# Substitutions in a minibinder against a PIN-family protein

The target is a putative toxin-antitoxin system toxin component of the PIN family.

Target sequence: MRLVIDTNLIFSLLLRKNKKLLDILFSEKVELYTPPHLFWELFKHKDRLLKFTNLEENELLDLLLAIFEHIEVISYRRIPKDYREMWFKKLEKCDPADFPFVLTTLVIEGKLWTGDLKLKKCLEENGIEVVITTEELLENLKFYDEHENAYMD

Starting binder sequence: MSDDEFSEEDLKEMIDFLKVQDQELYERLINLLDKLMKSKMKKKDELFKLARKFSIKVSVFLAEGKDPEEMKKVVKEMLDFLEKLYEKYQ

Predicted structure:
Amino acid sequence: MRLVIDTNLIFSLLLRKNKKLLDILFSEKVELYTPPHLFWELFKHKDRLLKFTNLEENELLDLLLAIFEHIEVISYRRIPKDYREMWFKKLEKCDPADFPFVLTTLVIEGKLWTGDLKLKKCLEENGIEVVITTEELLENLKFYDEHENAYMD
Amino acid sequence: MSDDEFSEEDLKEMIDFLKVQDQELYERLINLLDKLMKSKMKKKDELFKLARKFSIKVSVFLAEGKDPEEMKKVVKEMLDFLEKLYEKYQ
Repeated sequence: MRLVIDTNLIFSLLLRKNKKLLDILFSEKVELYTPPHLFWELFKHKDRLLKFTNLEENELLDLLLAIFEHIEVISYRRIPKDYREMWFKKLEKCDPADFPFVLTTLVIEGKLWTGDLKLKKCLEENGIEVVITTEELLENLKFYDEHENAYMD
Repeated sequence: MSDDEFSEEDLKEMIDFLKVQDQELYERLINLLDKLMKSKMKKKDELFKLARKFSIKVSVFLAEGKDPEEMKKVVKEMLDFLEKLYEKYQ
């Protein structure tokens, strides 16, 4: 499954050590993609990450390297200019900060992994149904069903 | 087409940008890349890959016509991070 991950999910993973998010992030069942904007957002907040995690700087560097190696960055050279401009105009009423992530999702023909219901609604009003929530993703990958398979199926 | 082919062009573009816009950052980047080429450190290939991934952001800024001063800030942050990783794994 091809997924574009948003900044808030990476922050949630790093700040709260969310095991479910970590299991999805490194699952062999998913291929993770991002526009380069994700990395810049993480760097802008690196001092906050150091302050609010229990990680030493060396441990945070190891984790960030592993995350950055695992996520493929989509180059704008892969995306024709007129295609980018057409989608930018179509999505002009949605939050412009989300555009690189939505564009990347359309290019890879994947799903946008986010909890942003405002974005989901805005995309649906434009005929775009690409959002997958963490709950839907866990159900699709059967992360919860491991225990249910032992009892029911 | 592979990501490595596109990211090599992006890396060259970042180098060319810095050569014109900020000689100090240019020299820091070239010095780091030279050290990586000559190094036998663990994670050498990963750091080269990461530098190429970071250069994609510069390519995006150039395509969007962003202010060169904002682009230099992005490159500086990425270079600071790469230098910390180099020191850690050397």

All structures and binding outcomes here are predictions from a modelled interface, not measurements.

## Helix 1 and the target's arginine loop

The first candidate combines Asp3 to Glu with Asp10 to Phe, and the pair is predicted to compromise binding severely. In the starting design, binder Asp3 forms a salt bridge with target Arg78, while Asp10 hydrogen-bonds to target Ser75 and pairs with Arg77. Glu keeps its charge, whereas Phe can replace neither polar interaction, making it the likelier culprit. However, the candidate has no reliable pose, and neither substitution is tested alone.

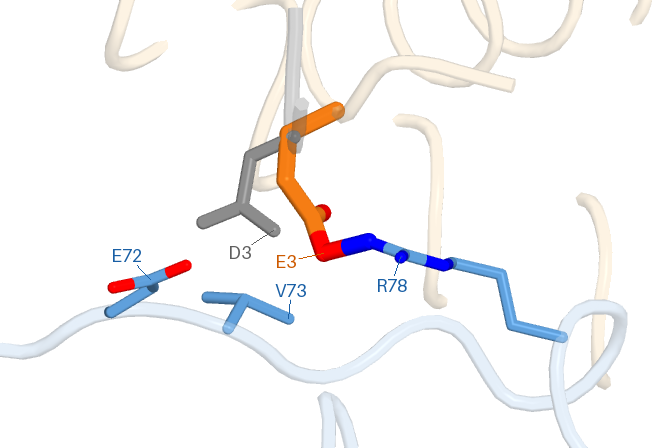
Asp3 to Glu near target Glu72, Val73 and Arg78, with the old side chain gray, the new one orange and target residues blue. The close-ups each come from a single predicted structure, whose polar contacts are dashed; the text goes by what most predictions agree on, which may be fewer bonds.

## Helices 3 and 4 along the target surface

Predicted binding strength for the Val60 to Asp variant is higher than for the parent. On helix 3, Val60 packs against target Pro36, His37 and Tyr76, whereas Asp only grazes Tyr76, Arg77 and Arg84. A carboxylate may suit these arginines, but such light contact does not fully explain the gain. Elsewhere, binder Ile56 and Phe61 settle against target Trp40, and Phe61 also reaches His37. This candidate becomes the parent.

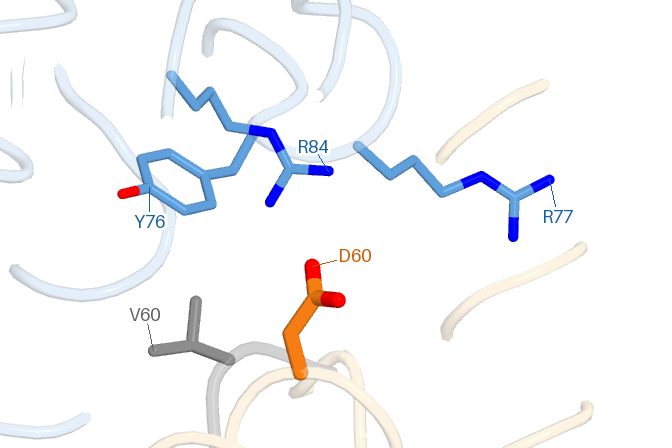
Val60 to Asp near target Tyr76, Arg77 and Arg84, with the old binder overlaid on the new pose.

With Glu70 to Leu and Lys88 to His, both on helix 4, the binder is predicted to perform like the parent. Leu70 gives up the glutamate's packing on target Trp40 and its salt bridge to Lys44. His88 keeps the lysine's contacts with the target's Asn58 backbone and Leu61, and trades the Asp62 salt bridge for hydrogen bonds to Asp62 and Asn58. The changes may offset each other or may both matter little. Neither is kept.

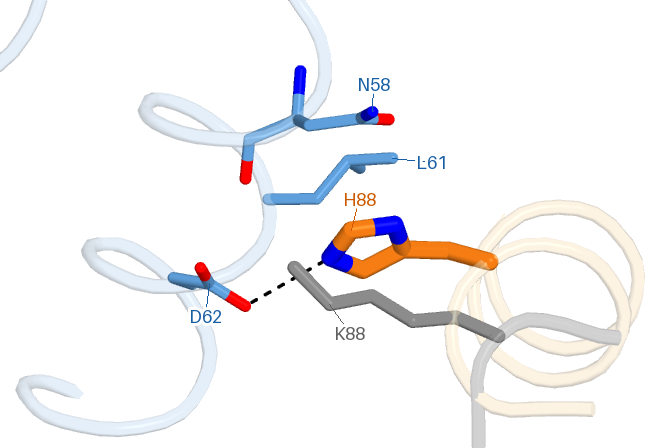
Lys88 to His beside target Asn58, Leu61 and Asp62.

Taken on its own, Met78 to Gln appears in the model to disfavor binding strongly. Met78 on helix 4 rests against target Phe39 and Phe43. Gln is similar in length but holds no steady contact, and the pose shifts, with binder Leu50 leaving target Phe68. A polar amide is probably a poor match for these aromatic rings, and Met78 stays.

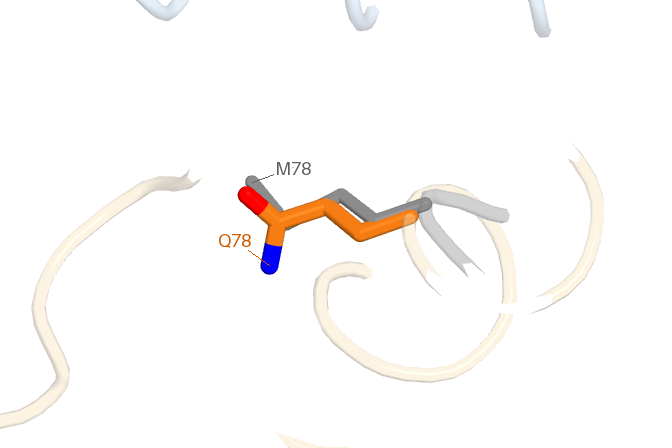
Met78 to Gln, with the old binder overlaid on the new pose and no target residue near enough to draw.

## Helix 1 and the loop before helix 4

Following Ser7 to Lys and Lys66 to Ala, the binder is predicted to bind more strongly. Ser7 has no stable partner, but the longer Lys packs against target Val73 and hydrogen-bonds to its backbone. In the loop, Ala66 loses the lysine's contact with target Trp40, while the backbone of binder Phe54 gains a hydrogen bond to that tryptophan. The credit cannot be divided between the substitutions, and both enter the parent.

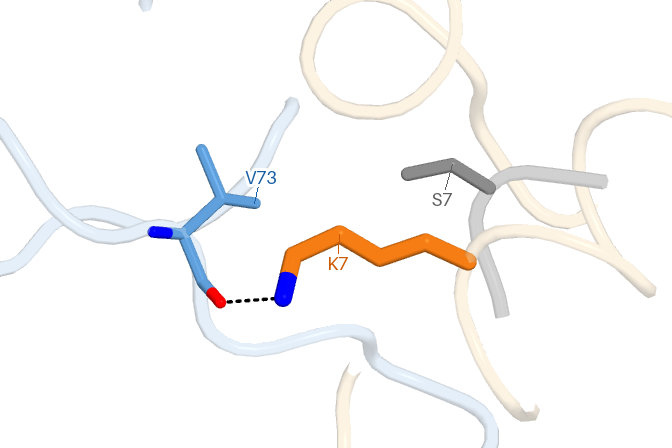
Ser7 to Lys beside target Val73.

## The hydrophobic center

As for Leu85 to Lys, the binder ends up with far worse predicted binding. Leu85 on helix 4 lies against target Leu61 and Leu65, and the Lys variant finds no dependable pose. The likely cause is the cost of burying a charge against leucines, which offer it no partner. The parent is unchanged.

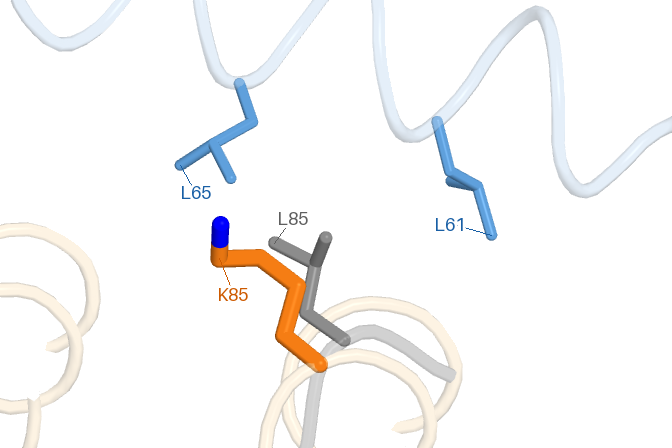
Leu85 to Lys beside target Leu61 and Leu65.

According to the calculation, Leu50 to Phe greatly compromises binding. Leu50 on helix 3 packs against target Phe68, and Phe keeps that contact while also reaching Phe43, so the local contacts do not explain the loss. On helix 1, however, binder Asp3 and Phe6 let go of the target's arginine loop. The larger ring may disturb how the binder sits, and Leu is retained.

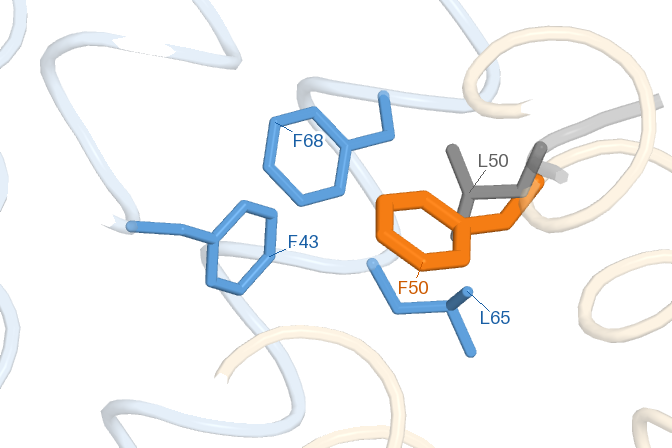
Leu50 to Phe among target Phe43, Leu65 and Phe68.

Computed binding strength for the Lys57 to Tyr variant is about level with the parent. Lys57 on helix 3 lies against target Arg77 and near Arg84, both of like charge. Tyr removes that charge and packs on target Trp40 instead. Meanwhile, target Arg78 exchanges its salt bridge with binder Asp3 for bridges with Glu9 and Asp10. Gains and losses seem to balance, and Tyr is not adopted.

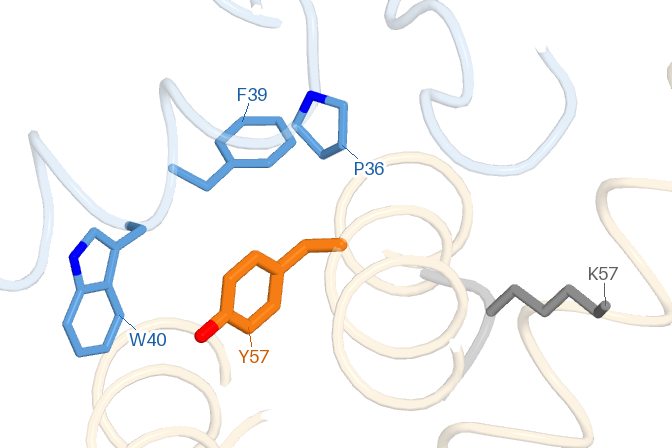
Lys57 to Tyr near target Pro36, Phe39 and Trp40, with the old binder overlaid on the new pose.

With Met78 to Pro, the binder is expected to underperform the parent. Met78 here spans target Phe39, Trp40 and Phe43, whereas Pro reaches only Phe43 and, lacking a backbone NH, may strain helix 4. Together with the Gln result, this suggests that the position needs both reach and nonpolar character. Met78 again stays.

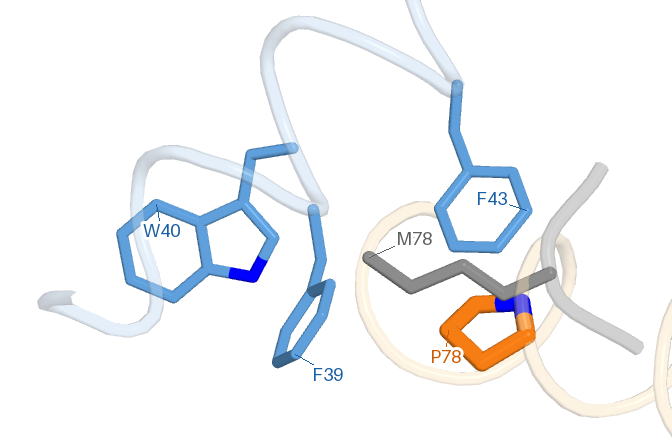
Met78 to Pro beside target Phe39, Trp40 and Phe43.

Taken together, Lys7 to Tyr and Phe81 to Tyr are predicted to disfavor binding strongly. In the parent, Lys7 contacts target Val73, and Phe81 on helix 4 sits among target Phe43, Leu61, Leu64 and Phe68. An added hydroxyl in that nonpolar pocket is a plausible liability, but without a reliable pose or a single substitution, the cause remains open. Both are discarded.

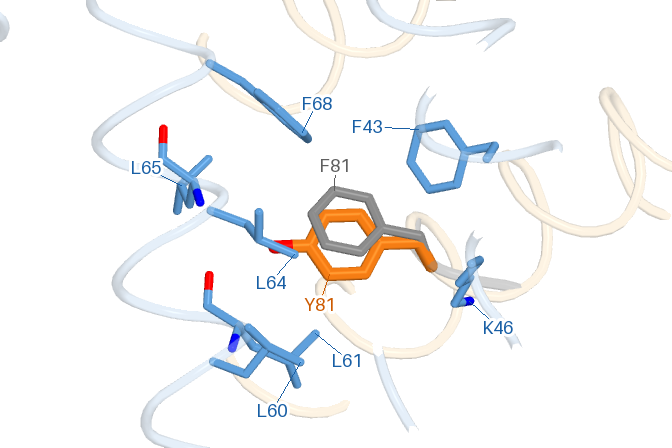
Phe81 to Tyr, overlaid on the earlier pose, among target residues including Phe43, Leu61, Leu64 and Phe68.

## The polar rim

Following Asp3 to Ser and Asp80 to Tyr, the binder is predicted to bind more weakly. Uncharged Ser3 loses the salt bridge to target Arg78, while Tyr80 packs against target Lys46, which Asp only brushes. Binder Phe6, Glu9 and Asp10 also lose contacts with the target loop. A loosened helix 1 may outweigh the new packing, although either substitution could be responsible. Neither is carried forward.

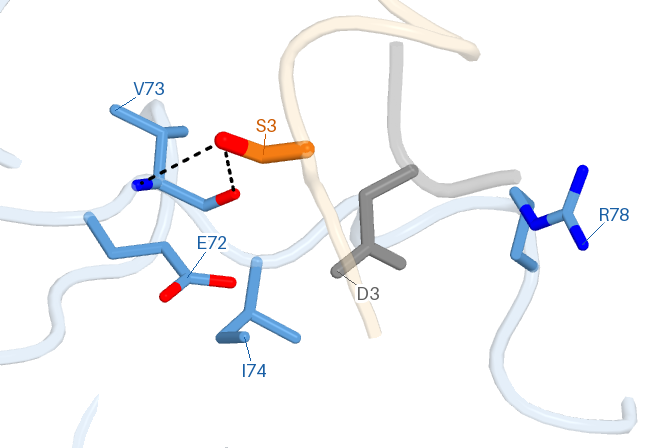
Asp3 to Ser near target Glu72, Val73, Ile74 and Arg78.

As for Glu77 to Pro with Lys88 to Thr, the binder ends up binding far worse in the model. Pro77 still touches target Phe43 but loses the glutamate's salt bridge to Lys46, and it may distort helix 4. The short Thr88 only skims target Leu61, giving up the bonds to Asn58 and Asp62 that both Lys and His supply. Either loss could matter, and the parent stands.

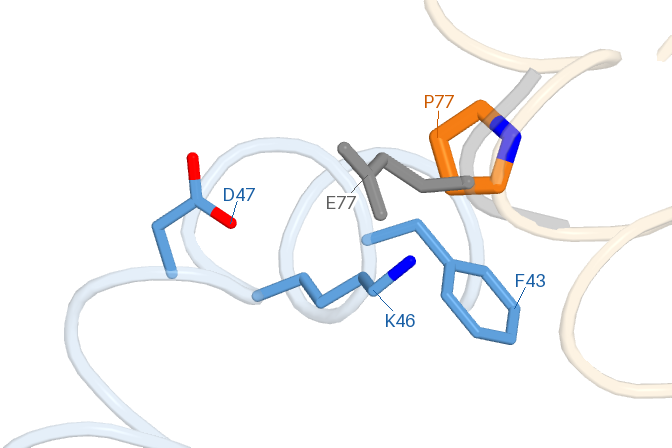
Glu77 to Pro near target Phe43, Lys46 and Asp47.

The calculation indicates that Glu64 to Gln with Tyr89 to Ala severely compromises binding. Glu64 on helix 3 makes only glancing contact with target Tyr76, whereas binder Tyr89 hydrogen-bonds to target Asp62 and packs on Leu65. Ala can do neither, so it is the more probable cause, though the substitutions are not separated and no trustworthy pose emerges. The pair is dropped.

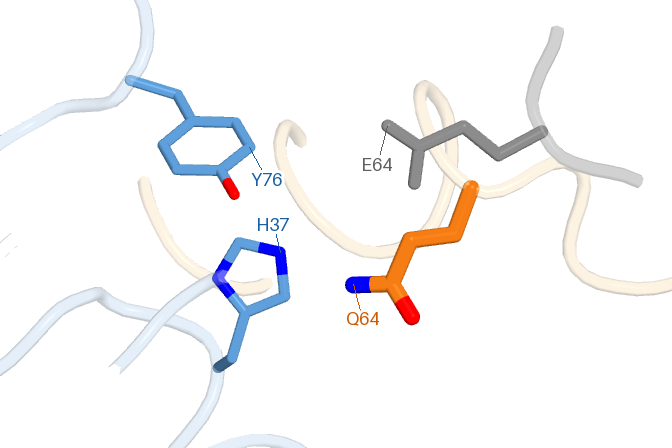
Glu64 to Gln, overlaid on the earlier pose, near target His37 and Tyr76.

Predicted binding strength for the Glu9 to Gly variant is lower than for the parent. Glu9 packs against target Arg77 and forms a salt bridge with it, while Gly makes no lasting contact. Binder Asp3, Phe6 and Lys7 also lose contacts, consistent with glycine making helix 1 more flexible as well as removing a useful charge. Glu9 is retained.

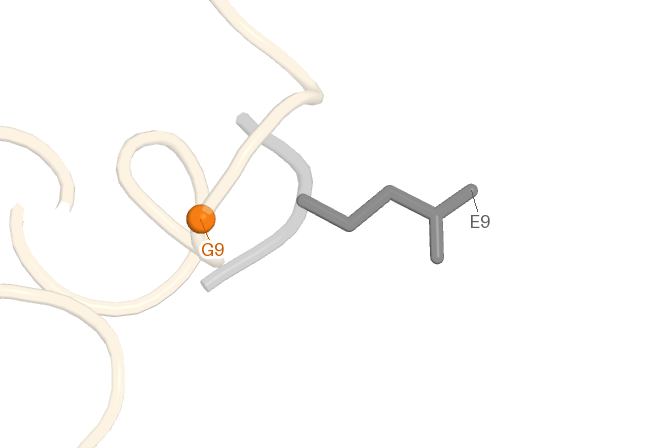
Glu9 to Gly, with the old binder overlaid on the new pose and no target residue near enough to draw.

## The middle of helix 3

With Lys53 to Ile, the binder is predicted to underperform the parent by a wide margin. Lys53 hydrogen-bonds to the backbone of target Phe68, Glu69 and Ile71 and packs on Val73. Ile merely rests against Phe68 and Glu69, and the binder adopts a different pose. The lysine's amino group probably fixes the binder's position by engaging backbone carbonyls, which a hydrocarbon cannot do. Lys53 stays.

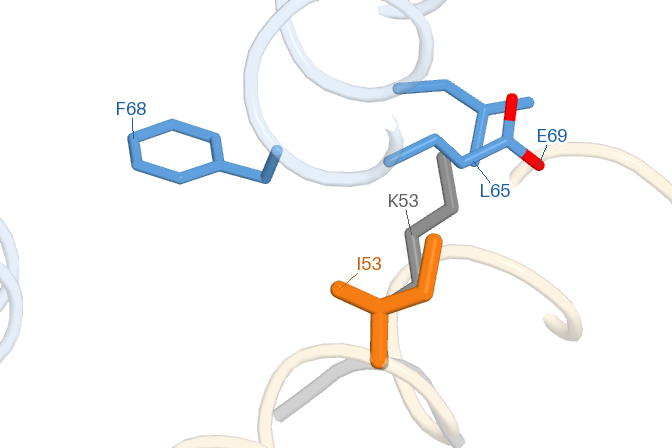
Lys53 to Ile near target Leu65, Phe68 and Glu69, with the old binder overlaid on the new pose.

Taken on its own, Lys57 to Met is predicted to favor binding. In place of a lysine near target Arg77 and Arg84, Met packs against target Pro36, Phe39, Trp40 and Phe43. Tyr also removes the charge but reaches only Trp40 and brings no clear gain, so the benefit probably comes from the flexible side chain fitting this patch more fully. Binder Asp10 gains a salt bridge to target Arg78 as Asp3 loses its own. The substitution is kept.

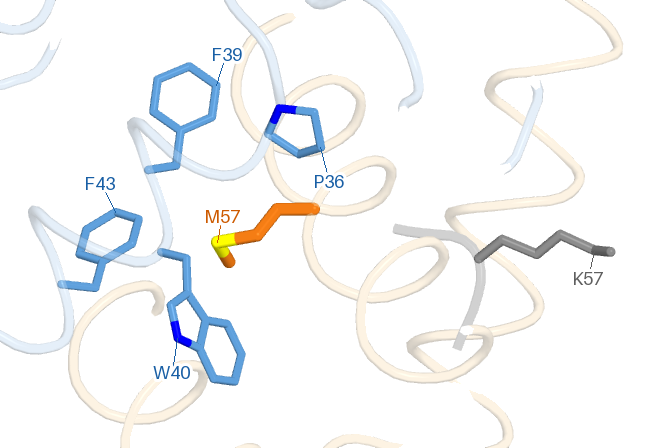
Lys57 to Met among target Pro36, Phe39, Trp40 and Phe43, with the old binder overlaid on the new pose.

## What the predictions favor

The best design carries Ser7 to Lys, Lys57 to Met, Val60 to Asp and Lys66 to Ala. Its modelled interface is confident, and its predicted binding is far better than that of the starting design.

Final binder sequence: MSDDEFKEEDLKEMIDFLKVQDQELYERLINLLDKLMKSKMKKKDELFKLARKFSIMVSDFLAEGADPEEMKKVVKEMLDFLEKLYEKYQ

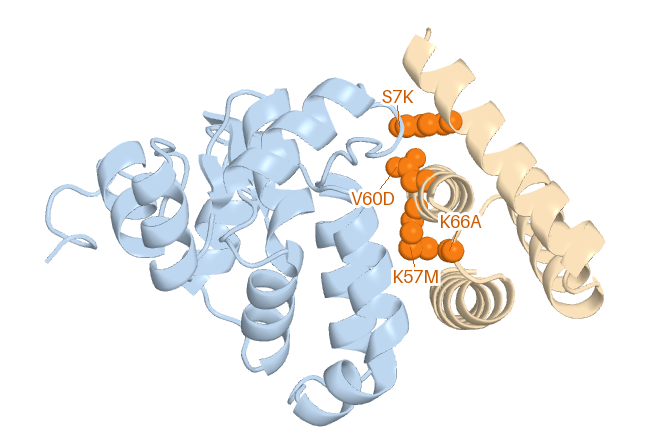
The final complex, with the target pale blue, the binder pale orange and side chains that differ from the start as orange spheres.

The predictions favor a closely fitted nonpolar center. Binder Leu50, Phe54, Met57, Phe61, Met78, Phe81 and Leu85 cover the target surface running from Pro36, Phe39, Trp40 and Phe43 to Leu61, Leu64, Leu65 and Phe68. Flexible Met suits positions 57 and 78, and Leu suits 50 and 85.

Around this center, the models favor matched polar groups. Binder Glu9, Asp10, Glu13 and Asp60 pair with the target's Arg77 and Arg78, and in the final pose Asp60 also hydrogen-bonds to Ser75 and the Tyr76 backbone. Position 53 appears to need a long hydrogen-bond donor for the target backbone around Phe68 to Ile71. With evidence only from paired substitutions, the models also favor Glu77 opposite target Lys46, a donor at position 88 that reaches target Asn58 and Asp62, and Tyr89 beside Asp62.

The predictions argue against polar or charged groups at positions 78 and 85, extra bulk at 50, loss of the donor at 53, and Pro or Gly in the contacting helices.